Reshaping a nanobody against the CSF-1 receptor

The target, an Ig-like C2-type domain of human macrophage colony-stimulating factor 1 receptor: AYLNLSSEQNLIQEVTVGEGLNLKVMVEAYPGLQGFNWTYLGPFSDHQPEPKLANATTKDTYRHTFTLSLPRLKPSEAGRYSFLARNPGGWRALTFELTLR

The starting nanobody: QVQLQESGGGLVQAGGSLRLSCTYSGQIDLGGHIGWFRQAPGKERETVATIHPILGVTQYADAVKGRFTISRDNAKDTVYLEMNSLKPEDTAVYYCASFSGIVTRPREYNWGQGTQVTVSS

Computed backbone of the complex, before any changes:
């Protein structure tokens, strides 16, 4: 069993206030995924953000690309975002840090 | 649904230490977090510290950095808050909560009952 996560993007992203970006993670998994999500790891503010849109495209049974859409990032939404995935071999995460400037 | 039970609160002198425990039952999903929150009289509830039990990633409020440590024991389904160098302004009811950090869903909290911490001068 194996589970590999990667991205062509820099894991540290500087984002201009009011602009957006998409986070993309490429996954190779054998056996196939049992679960996955995009998780914010903080900092947690008193304001709850609107739910974000995510999608996945499949190259084949074992290869997928997951995208998280962050179309207009507010200052309270800066911080760490992880893609988490699990298959029979365990779990893996790939974490992006988004800073505003 | 996750149920949480806090313990370890009490009265302590300024400069002292306490360890809070949060034992949880039920399933915490892959995106789940456990956190400690506090509410002093006349103030809004505020975040103290959070941990992602699977990733081990922590976050602290500025007011407690360097003094408080959140940690986990996944074998016991327990999250701890070690509080050192306590100050009178740390006096509050401390709550444990579980919540999901999954960004594609609305954030919902599941709260414990709270435990009183009183720091005397």
């Amino acid at each position: 069993a194996y589970l590999n996560l990667s991205s062509e993007q820099n894991l540290i992203q500087e984002v201009t206030v009011g602009e957006g970006l998409n986070l993309k993670v490429m996954v190779e998994a054998y056996p196939g995924l049992q679960g996955f999500n995009w998780t914010y790891l903080g900092p947690f503010s008193d304001h709850q953000p609107e739910p974000k849109l995510a999608n996945a495209t499949t190259k084949d049974t074992y290869r997928h690309t997951f995208t998280l859409s962050l179309p207009r990032l507010k200052p309270s939404e800066a911080g760490r975002y992880s893609f988490l995935a699990r298959n029979p071999g365990g779990w893996r995460a790939l974490t992006f840090e988004l800073t505003l400037r | 649904q996750v149920q949480l039970q806090e313990s370890g609160g009490g009265l302590v002198q300024a400069g002292g230490s306490l360890r809070l425990s949060c034992t949880y039952s039920g399933q915490i999903d892959l995106g789940g977090h456990i956190g400690w929150f506090r509410q002093a009289p006349g103030k809004e509830r505020e975040t103290v510290a959070t941990i992602h039990p699977i990733l081990g990633v922590t976050q602290y409020a500025d007011a407690v950095k360097g003094r408080f440590t959140i940690s986990r024991d996944n074998a016991k389904d327990t999250v701890y808050l070690e509080m050192n160098s306590l100050k009178p302004e740390d006096t509050a009811v401390y709550y444990c909560a579980s919540f999901s950090g999954i960004v594609t869903r609305p954030r919902e909290y599941n709260w414990g009952q709270g435990t009183q911490v009183t720091v005397s001068s």

The site on the target took in the strand from G35 to G42, the loop carrying P43, F44, Q48 and P51, and nearby strand residues including R80, L84 and W91. Both chains are numbered sequentially, without an antibody scheme. All structures and binding outcomes here were computed, not measured. Each design was built on and compared with the reference, the best sequence up to that point. Substitutions always refer to the binder.

Design 1. H52->K/I102->V/P106->K changed residues that rested on the target's L41, N37 and P51, respectively. The predicted call was reduced binding. The first two contacts survived, but the new K106 only grazed P51, and the binder's I54 and V57 lost their packing on target W91 and L41. A lysine at 52 may have unsettled the surrounding CDR2, though it was not tested alone.

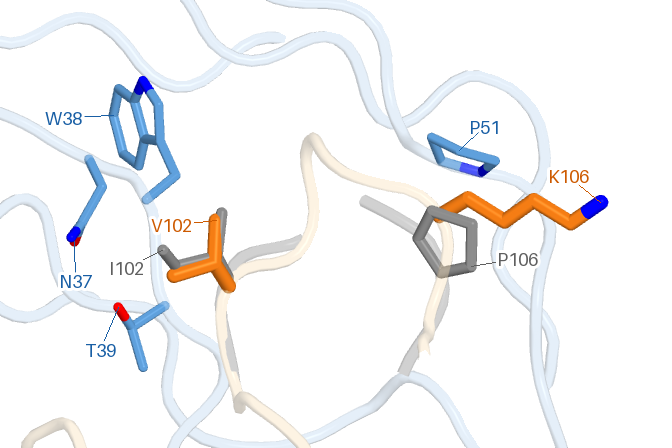
I102->V and P106->K beside target N37, W38, T39 and P51, with old side chains in gray, new ones in orange and target residues in blue. Only one of the repeated predictions is pictured each time, with dashes for its possible hydrogen bonds; a bond that most other predictions lack is treated as absent in the text.

Design 2. In H33->N/T104->V, the histidine had packed against target L41 and F44, while the threonine brushed P51, K52 and A54. The model flagged this pair as probably looser than the reference. The binder's N33 kept F44 but lost L41, and V104 remained peripheral. A small polar amide was plausibly a poor partner for two hydrophobic side chains.

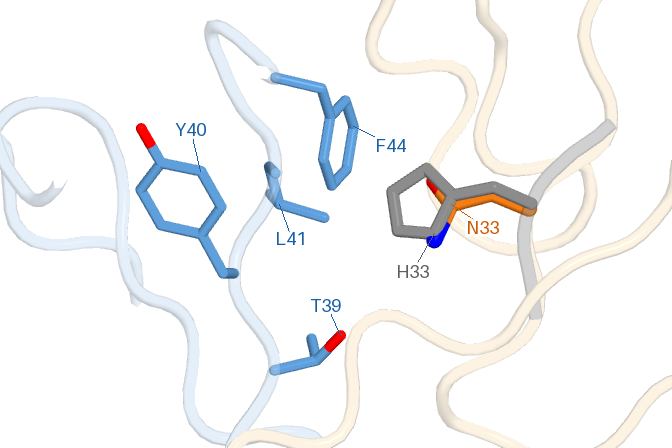
H33->N with target T39, Y40, L41 and F44.

Design 3. G32->L/I54->L/R105->V replaced a glycine with no stable target contact, an isoleucine lying against target W91 and an arginine that skimmed P51. After these substitutions, the binder was predicted to bind more tightly, and it became the reference. Each new residue had the same contacts as the old one, so the contacts did not explain the gain.

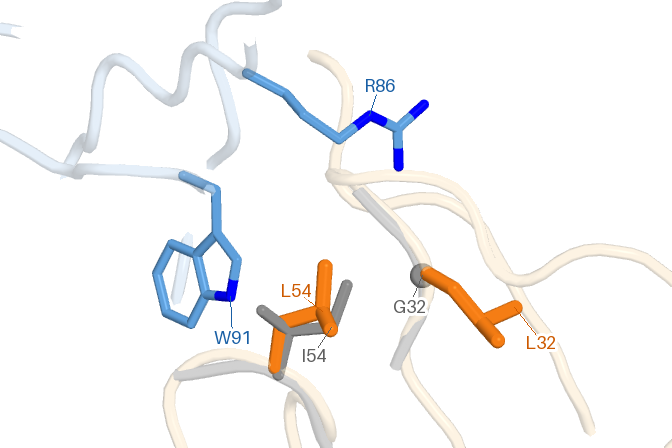
I54->L and G32->L near target R86 and W91.

Design 4. H52->A/V103->F/Y109->Q altered a histidine on target L41, a tyrosine at the edge of Q48 and a heavily engaged valine. The binder's V103 had made backbone hydrogen bonds with target W38 and K52 and nestled among W38, T39, Y40, K52, L68 and Y81. The computed binding verdict was much worse. No reliable complex emerged. Phenylalanine may have been too large for the valine's pocket, although the other substitutions could have contributed.

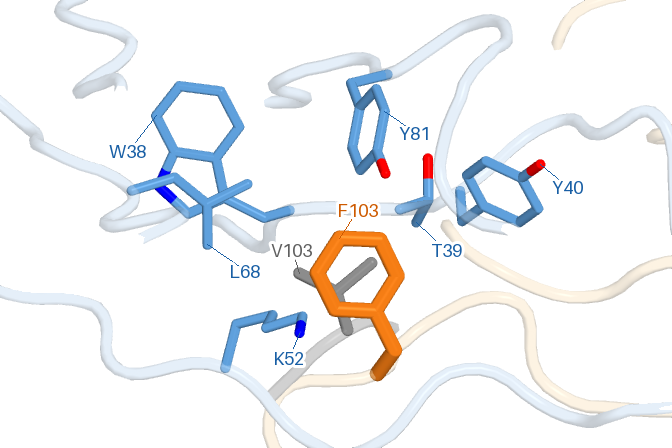
V103->F among target W38, T39, Y40, K52, L68 and Y81.

Design 5. L30->G/F99->L/V103->N touched three hydrophobic contacts: the leucine on target L84 and A85, the phenylalanine on F44 and the valine in its pocket. The prediction called for sharply reduced binding. The model could not place the binder with confidence. Trimming two nonpolar side chains while putting an amide into a largely hydrophobic pocket probably cost too much at once.

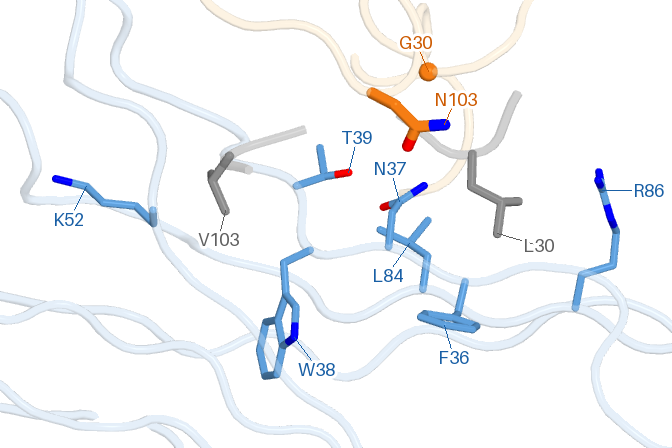
V103->N and L30->G laid onto the reference pose, with target N37, W38, T39, K52, L84 and R86.

Design 6. Before H52->F/L55->Y/G101->D, the histidine met target L41, the leucine spanned L41, L84 and W91, and the glycine formed a backbone hydrogen bond with Y40. This combination was predicted to be far looser than the reference. It had no dependable pose. Two bulkier rings in CDR2 and a side chain added at a close backbone pairing could each have caused crowding.

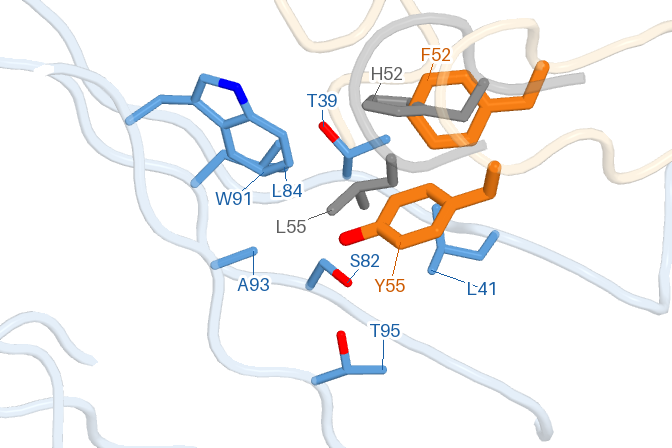
L55->Y and H52->F near target L41, L84, W91 and A93.

Design 7. T50->V/L55->P/R107->K changed a threonine that grazed target F44, the leucine across L41, L84 and W91, and an arginine lying on F44 and P49. Afterwards the binder was expected to bind much more loosely. Its V50 did pack on F44, but P55 held no lasting contact and K107 only brushed the target loop. Proline probably lacked leucine's reach, and lysine lacked arginine's flat guanidinium group for resting against a ring.

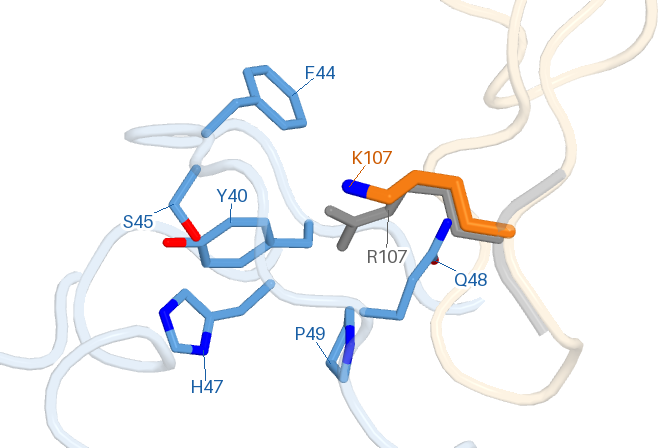
R107->K beside target F44, S45, H47, Q48 and P49.

Design 8. G101->D/T104->N/P106->I replaced the glycine bonded to target Y40, the threonine skirting P51, K52 and A54, and the proline on P51. In the model's verdict, binding worsened. The Y40 hydrogen bond disappeared, and all three new residues made only glancing contact. The binder's V103 also lost its packing on target K52, and R107 came off F44. Glycine's lack of a side chain may have been what let the two backbones meet.

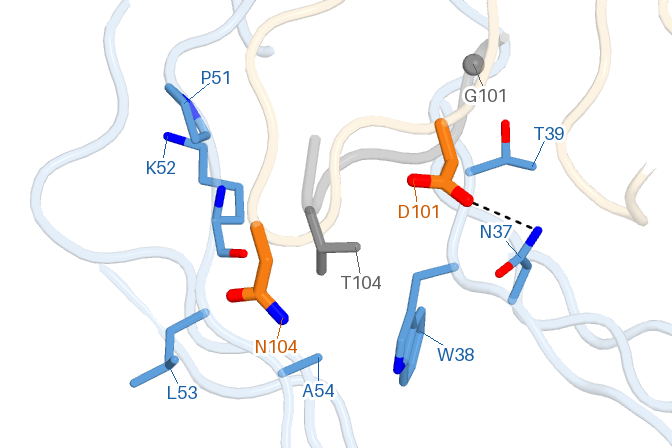
G101->D and T104->N near target W38, T39, P51, K52 and A54.

Design 9. H33->F/L55->M/P106->K involved a histidine that in this reference packed only on target F44, the leucine on L41, L84 and W91, and the proline on P51. The predicted call was enhanced binding, making this the new reference. The binder's F33 reached both L41 and F44, M55 added A93 to the leucine's partners, and R107 regained a backbone hydrogen bond to Q48 seen in the starting complex. Broader hydrophobic coverage was the likeliest reason, since K106 made little contact and had also appeared in design 1.

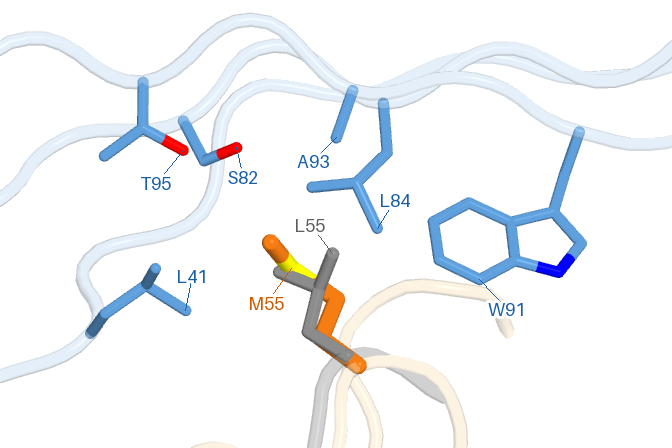
L55->M with target L41, S82, L84, W91, A93 and T95.

Design 10. In G31->R/K106->R/R107->P, the glycine had brushed target N37 and T39, and the lysine Q48 and P51. The arginine had packed on F44 and Q48, with a backbone hydrogen bond to the latter. The set was flagged as probably much looser than the reference in the model. The binder's P107 packed only on P49, both new arginines stayed marginal, and L30 left target L84 and A85. Fresh contacts from its F33 to T39 and T50 to F44 apparently could not make up for these losses.

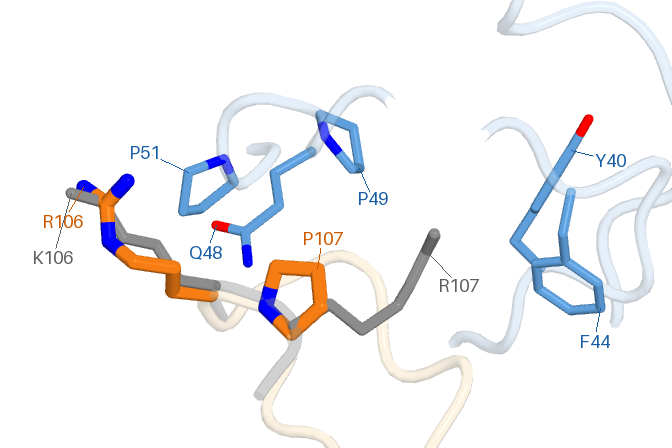
R107->P and K106->R beside target F44, Q48, P49 and P51.

Design 11. F33->Y/L54->K/F99->Y changed residues lying on target L41 and F44, on W91, and on F44, respectively. With these substitutions, the binder was predicted to bind far more loosely. Its Y33 traded F44 for T39, K54 let go of W91, and Y99 stayed on F44. Several other contacts faded, and the binder's framework E44 approached the like-charged target D46. Added polarity probably suited these hydrophobic surfaces poorly.

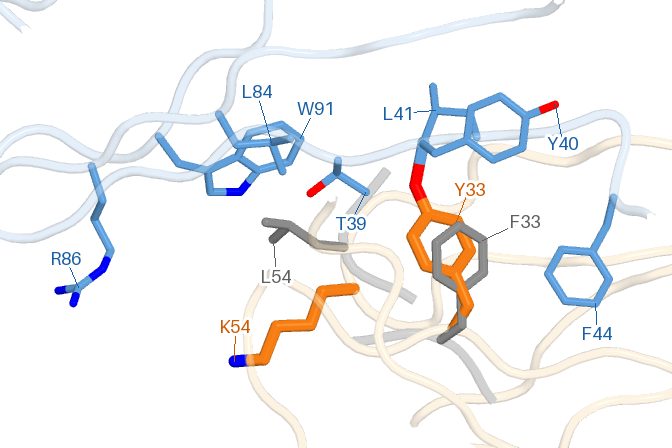
F33->Y and L54->K near target T39, L41, F44 and W91.

Design 12. T50->Y/L54->I/V57->E replaced the threonine at the fringe of target F44, the leucine on W91 and the valine on L41. The computed verdict was roughly steady binding, so the reference stayed. The binder's Y50 packed on F44 and hydrogen-bonded to its backbone, I54 kept W91, and E57 kept L41 while forming a salt bridge with R80. Its Q59 lost target P43. The new polar bonds may only have repaid the cost of shedding water.

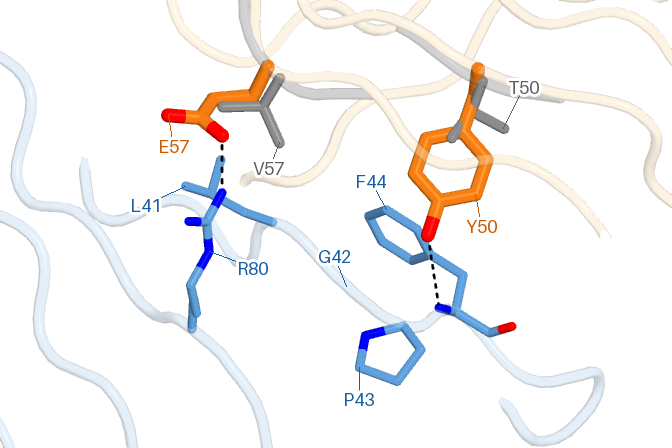
T50->Y and V57->E with target L41, P43, F44 and R80.

Design 13. G31->L/F33->G swapped out a glycine lightly touching target N37 and T39 and the phenylalanine covering L41 and F44. The predicted call was a large loss of binding. No convincing pose was found. Deleting the ring probably left a gap in the interface, and leucine may not have fitted at 31.

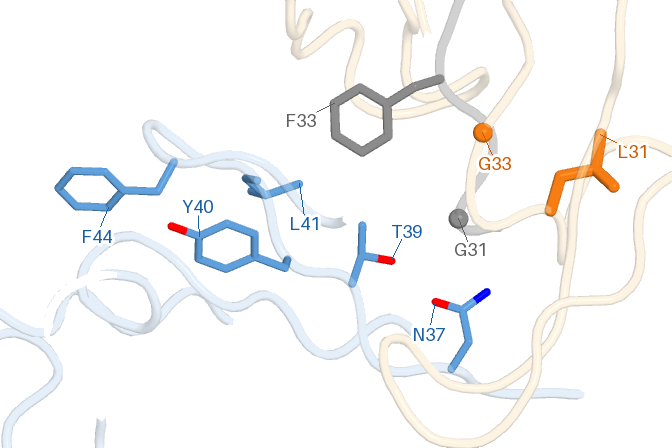
F33->G and G31->L near target N37, T39, L41 and F44.

Design 14. H52->L/Q59->V/V103->P altered a histidine now just grazing target T39, L41 and L84, a glutamine on P43 and the pocket valine. The model flagged it as probably far looser than the reference. Proline has no backbone NH to donate, and the binder's P103 lost the hydrogen bond to target W38, along with packing on Y40, K52 and Y81. In CDR2, V59 lost P43, L54 slipped off W91 and M55 off L41, so the damage appeared to span two loops.

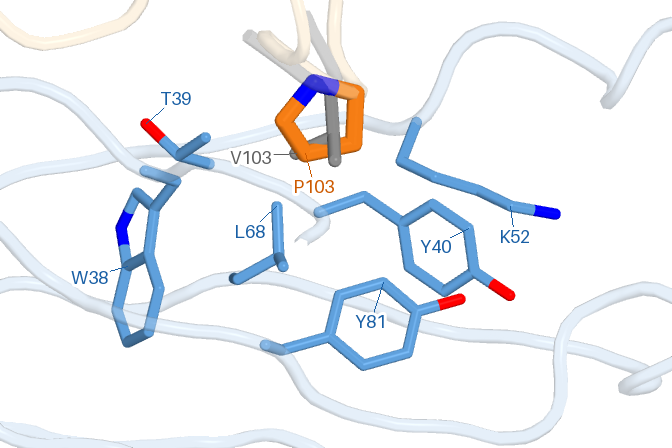
V103->P among target W38, T39, Y40, K52, L68 and Y81.

Design 15. L54->V/G101->H/R107->S replaced the leucine on target W91, the glycine paired with Y40 and the arginine holding F44 and Q48. After this, the binder was expected to bind much more loosely. Its V54 packed on L84 and W91, and H101 on Y40 and F44, but the Y40 backbone bond was gone. Its S107 made no lasting contact, while F99 and I102 lost F44 and N37. As with aspartate, a side chain at 101 seemed to displace CDR3.

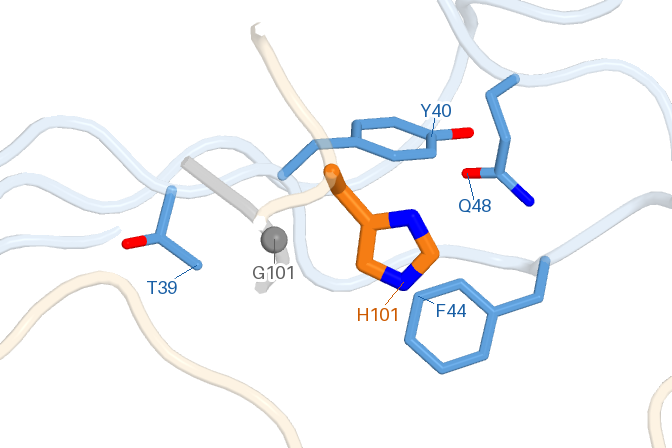
G101->H with target T39, Y40, F44 and Q48.

Design 16. L54->I/M55->L/V103->P restored two starting residues, replacing the leucine on target W91 and the methionine on L41, L84, W91 and A93, and again changed the pocket valine. The predicted verdict was worsened binding. The binder's I54 kept W91, L55 lost A93, and P103 gave up the same bond and packing as in design 14. That repeated loss pointed to proline, while the milder outcome suggested that the CDR2 substitutions in design 14 had added to the harm.

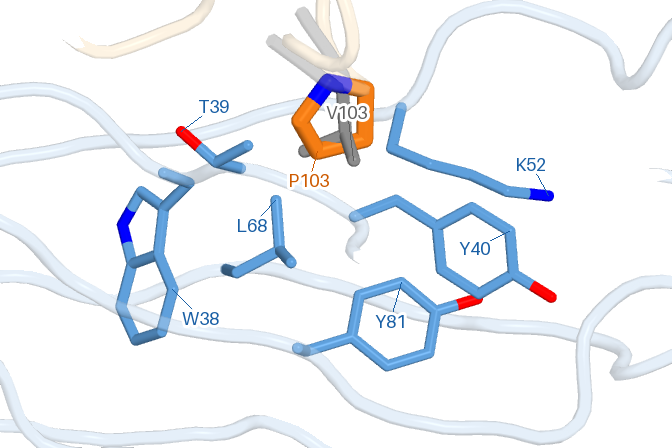
V103->P in the pocket formed by target W38, T39, Y40, K52, L68 and Y81.

Design 17. F33->L/S100->T changed the phenylalanine on target L41 and F44 and a serine with no regular target contact. The computed call was enhanced binding, and this became the reference. The binder's L33 packed only on F44 and T100 stayed clear of the target, but T50 settled onto F44 and T58 made a backbone hydrogen bond to R80. The gain came even though the binder's E44 neared target D46. A smaller hydrophobe may have let CDR2 seat better, or threonine may have steadied CDR3.

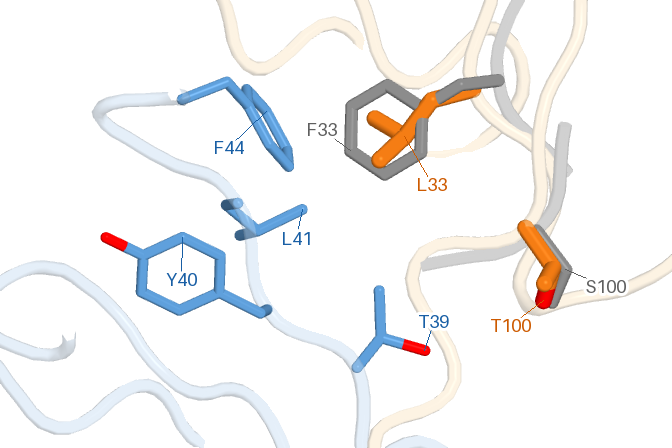
F33->L and S100->T near target T39, Y40, L41 and F44.

Design 18. L33->V/L54->V/T58->G shortened the leucines on target F44 and W91 and the threonine bonded to R80. The model flagged this trio as probably much looser than the reference. Both valines kept their partners, but the binder's G58 lost the R80 bond and V57 lost L41. New packing by its M55 on S82 and R107 on P49 did not compensate. Glycine may have made CDR2 too flexible, and the valines may have filled their spaces less well.

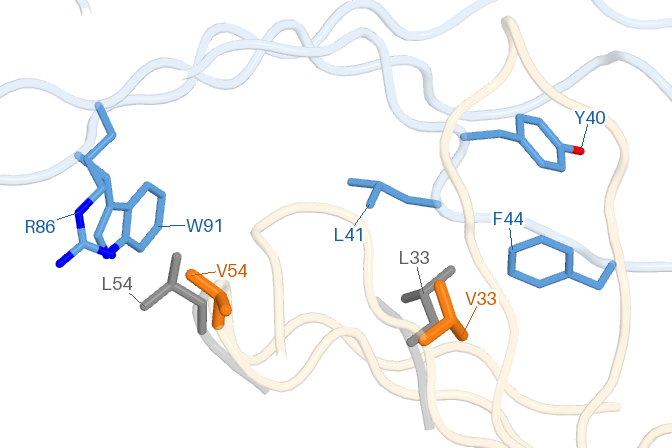
L33->V and L54->V near target L41, F44, R86 and W91.

Design 17 was the best overall, with a confidently modelled interface and far better predicted binding than the start. It carried G32->L/H33->L/I54->L/L55->M/S100->T/R105->V/P106->K.

Its sequence: QVQLQESGGGLVQAGGSLRLSCTYSGQIDLGLLIGWFRQAPGKERETVATIHPLMGVTQYADAVKGRFTISRDNAKDTVYLEMNSLKPEDTAVYYCASFTGIVTVKREYNWGQGTQVTVSS

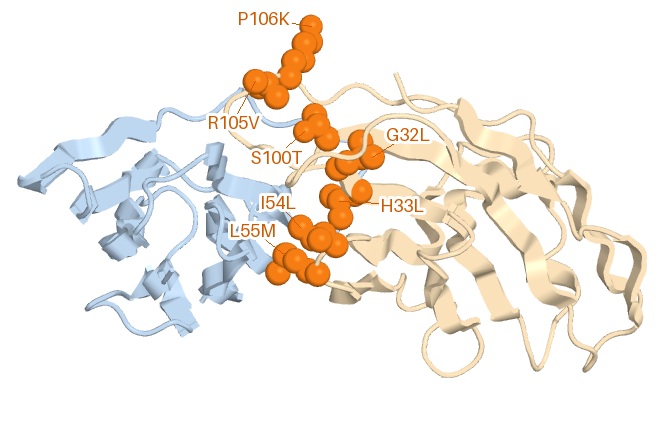
The final complex, with the target in pale blue, the binder in pale orange and side chains that differ from the start as orange spheres.

Because substitutions always came in groups, the lessons for single positions are inferences. The predictions favored a CDR3 that paired its backbone with the target: glycine at 101 against target Y40, and valine at 103 bonded to W38 and K52 while filling the pocket beside L68 and Y81. They also favored arginine at 107, lying on target F44 and Q48.

Elsewhere, the predictions mostly favored well-fitted hydrophobic side chains. Target F44 was met by the binder's F99 and by leucine or phenylalanine at 33. The patch of target L41, L84, W91 and A93 suited methionine at 55, with leucines at 30 and 54 alongside. The binder's H52 and T58, facing target L41 and R80, were never replaced in a design predicted to improve.

The modelled outcomes argued against any side chain at 101, proline at 55, 103 or 107, a bulky or polar residue at 103, a charge at 54, and a very small or polar replacement at 33. Adding a salt bridge to target R80 together with a hydrogen bond to F44 brought no clear predicted gain.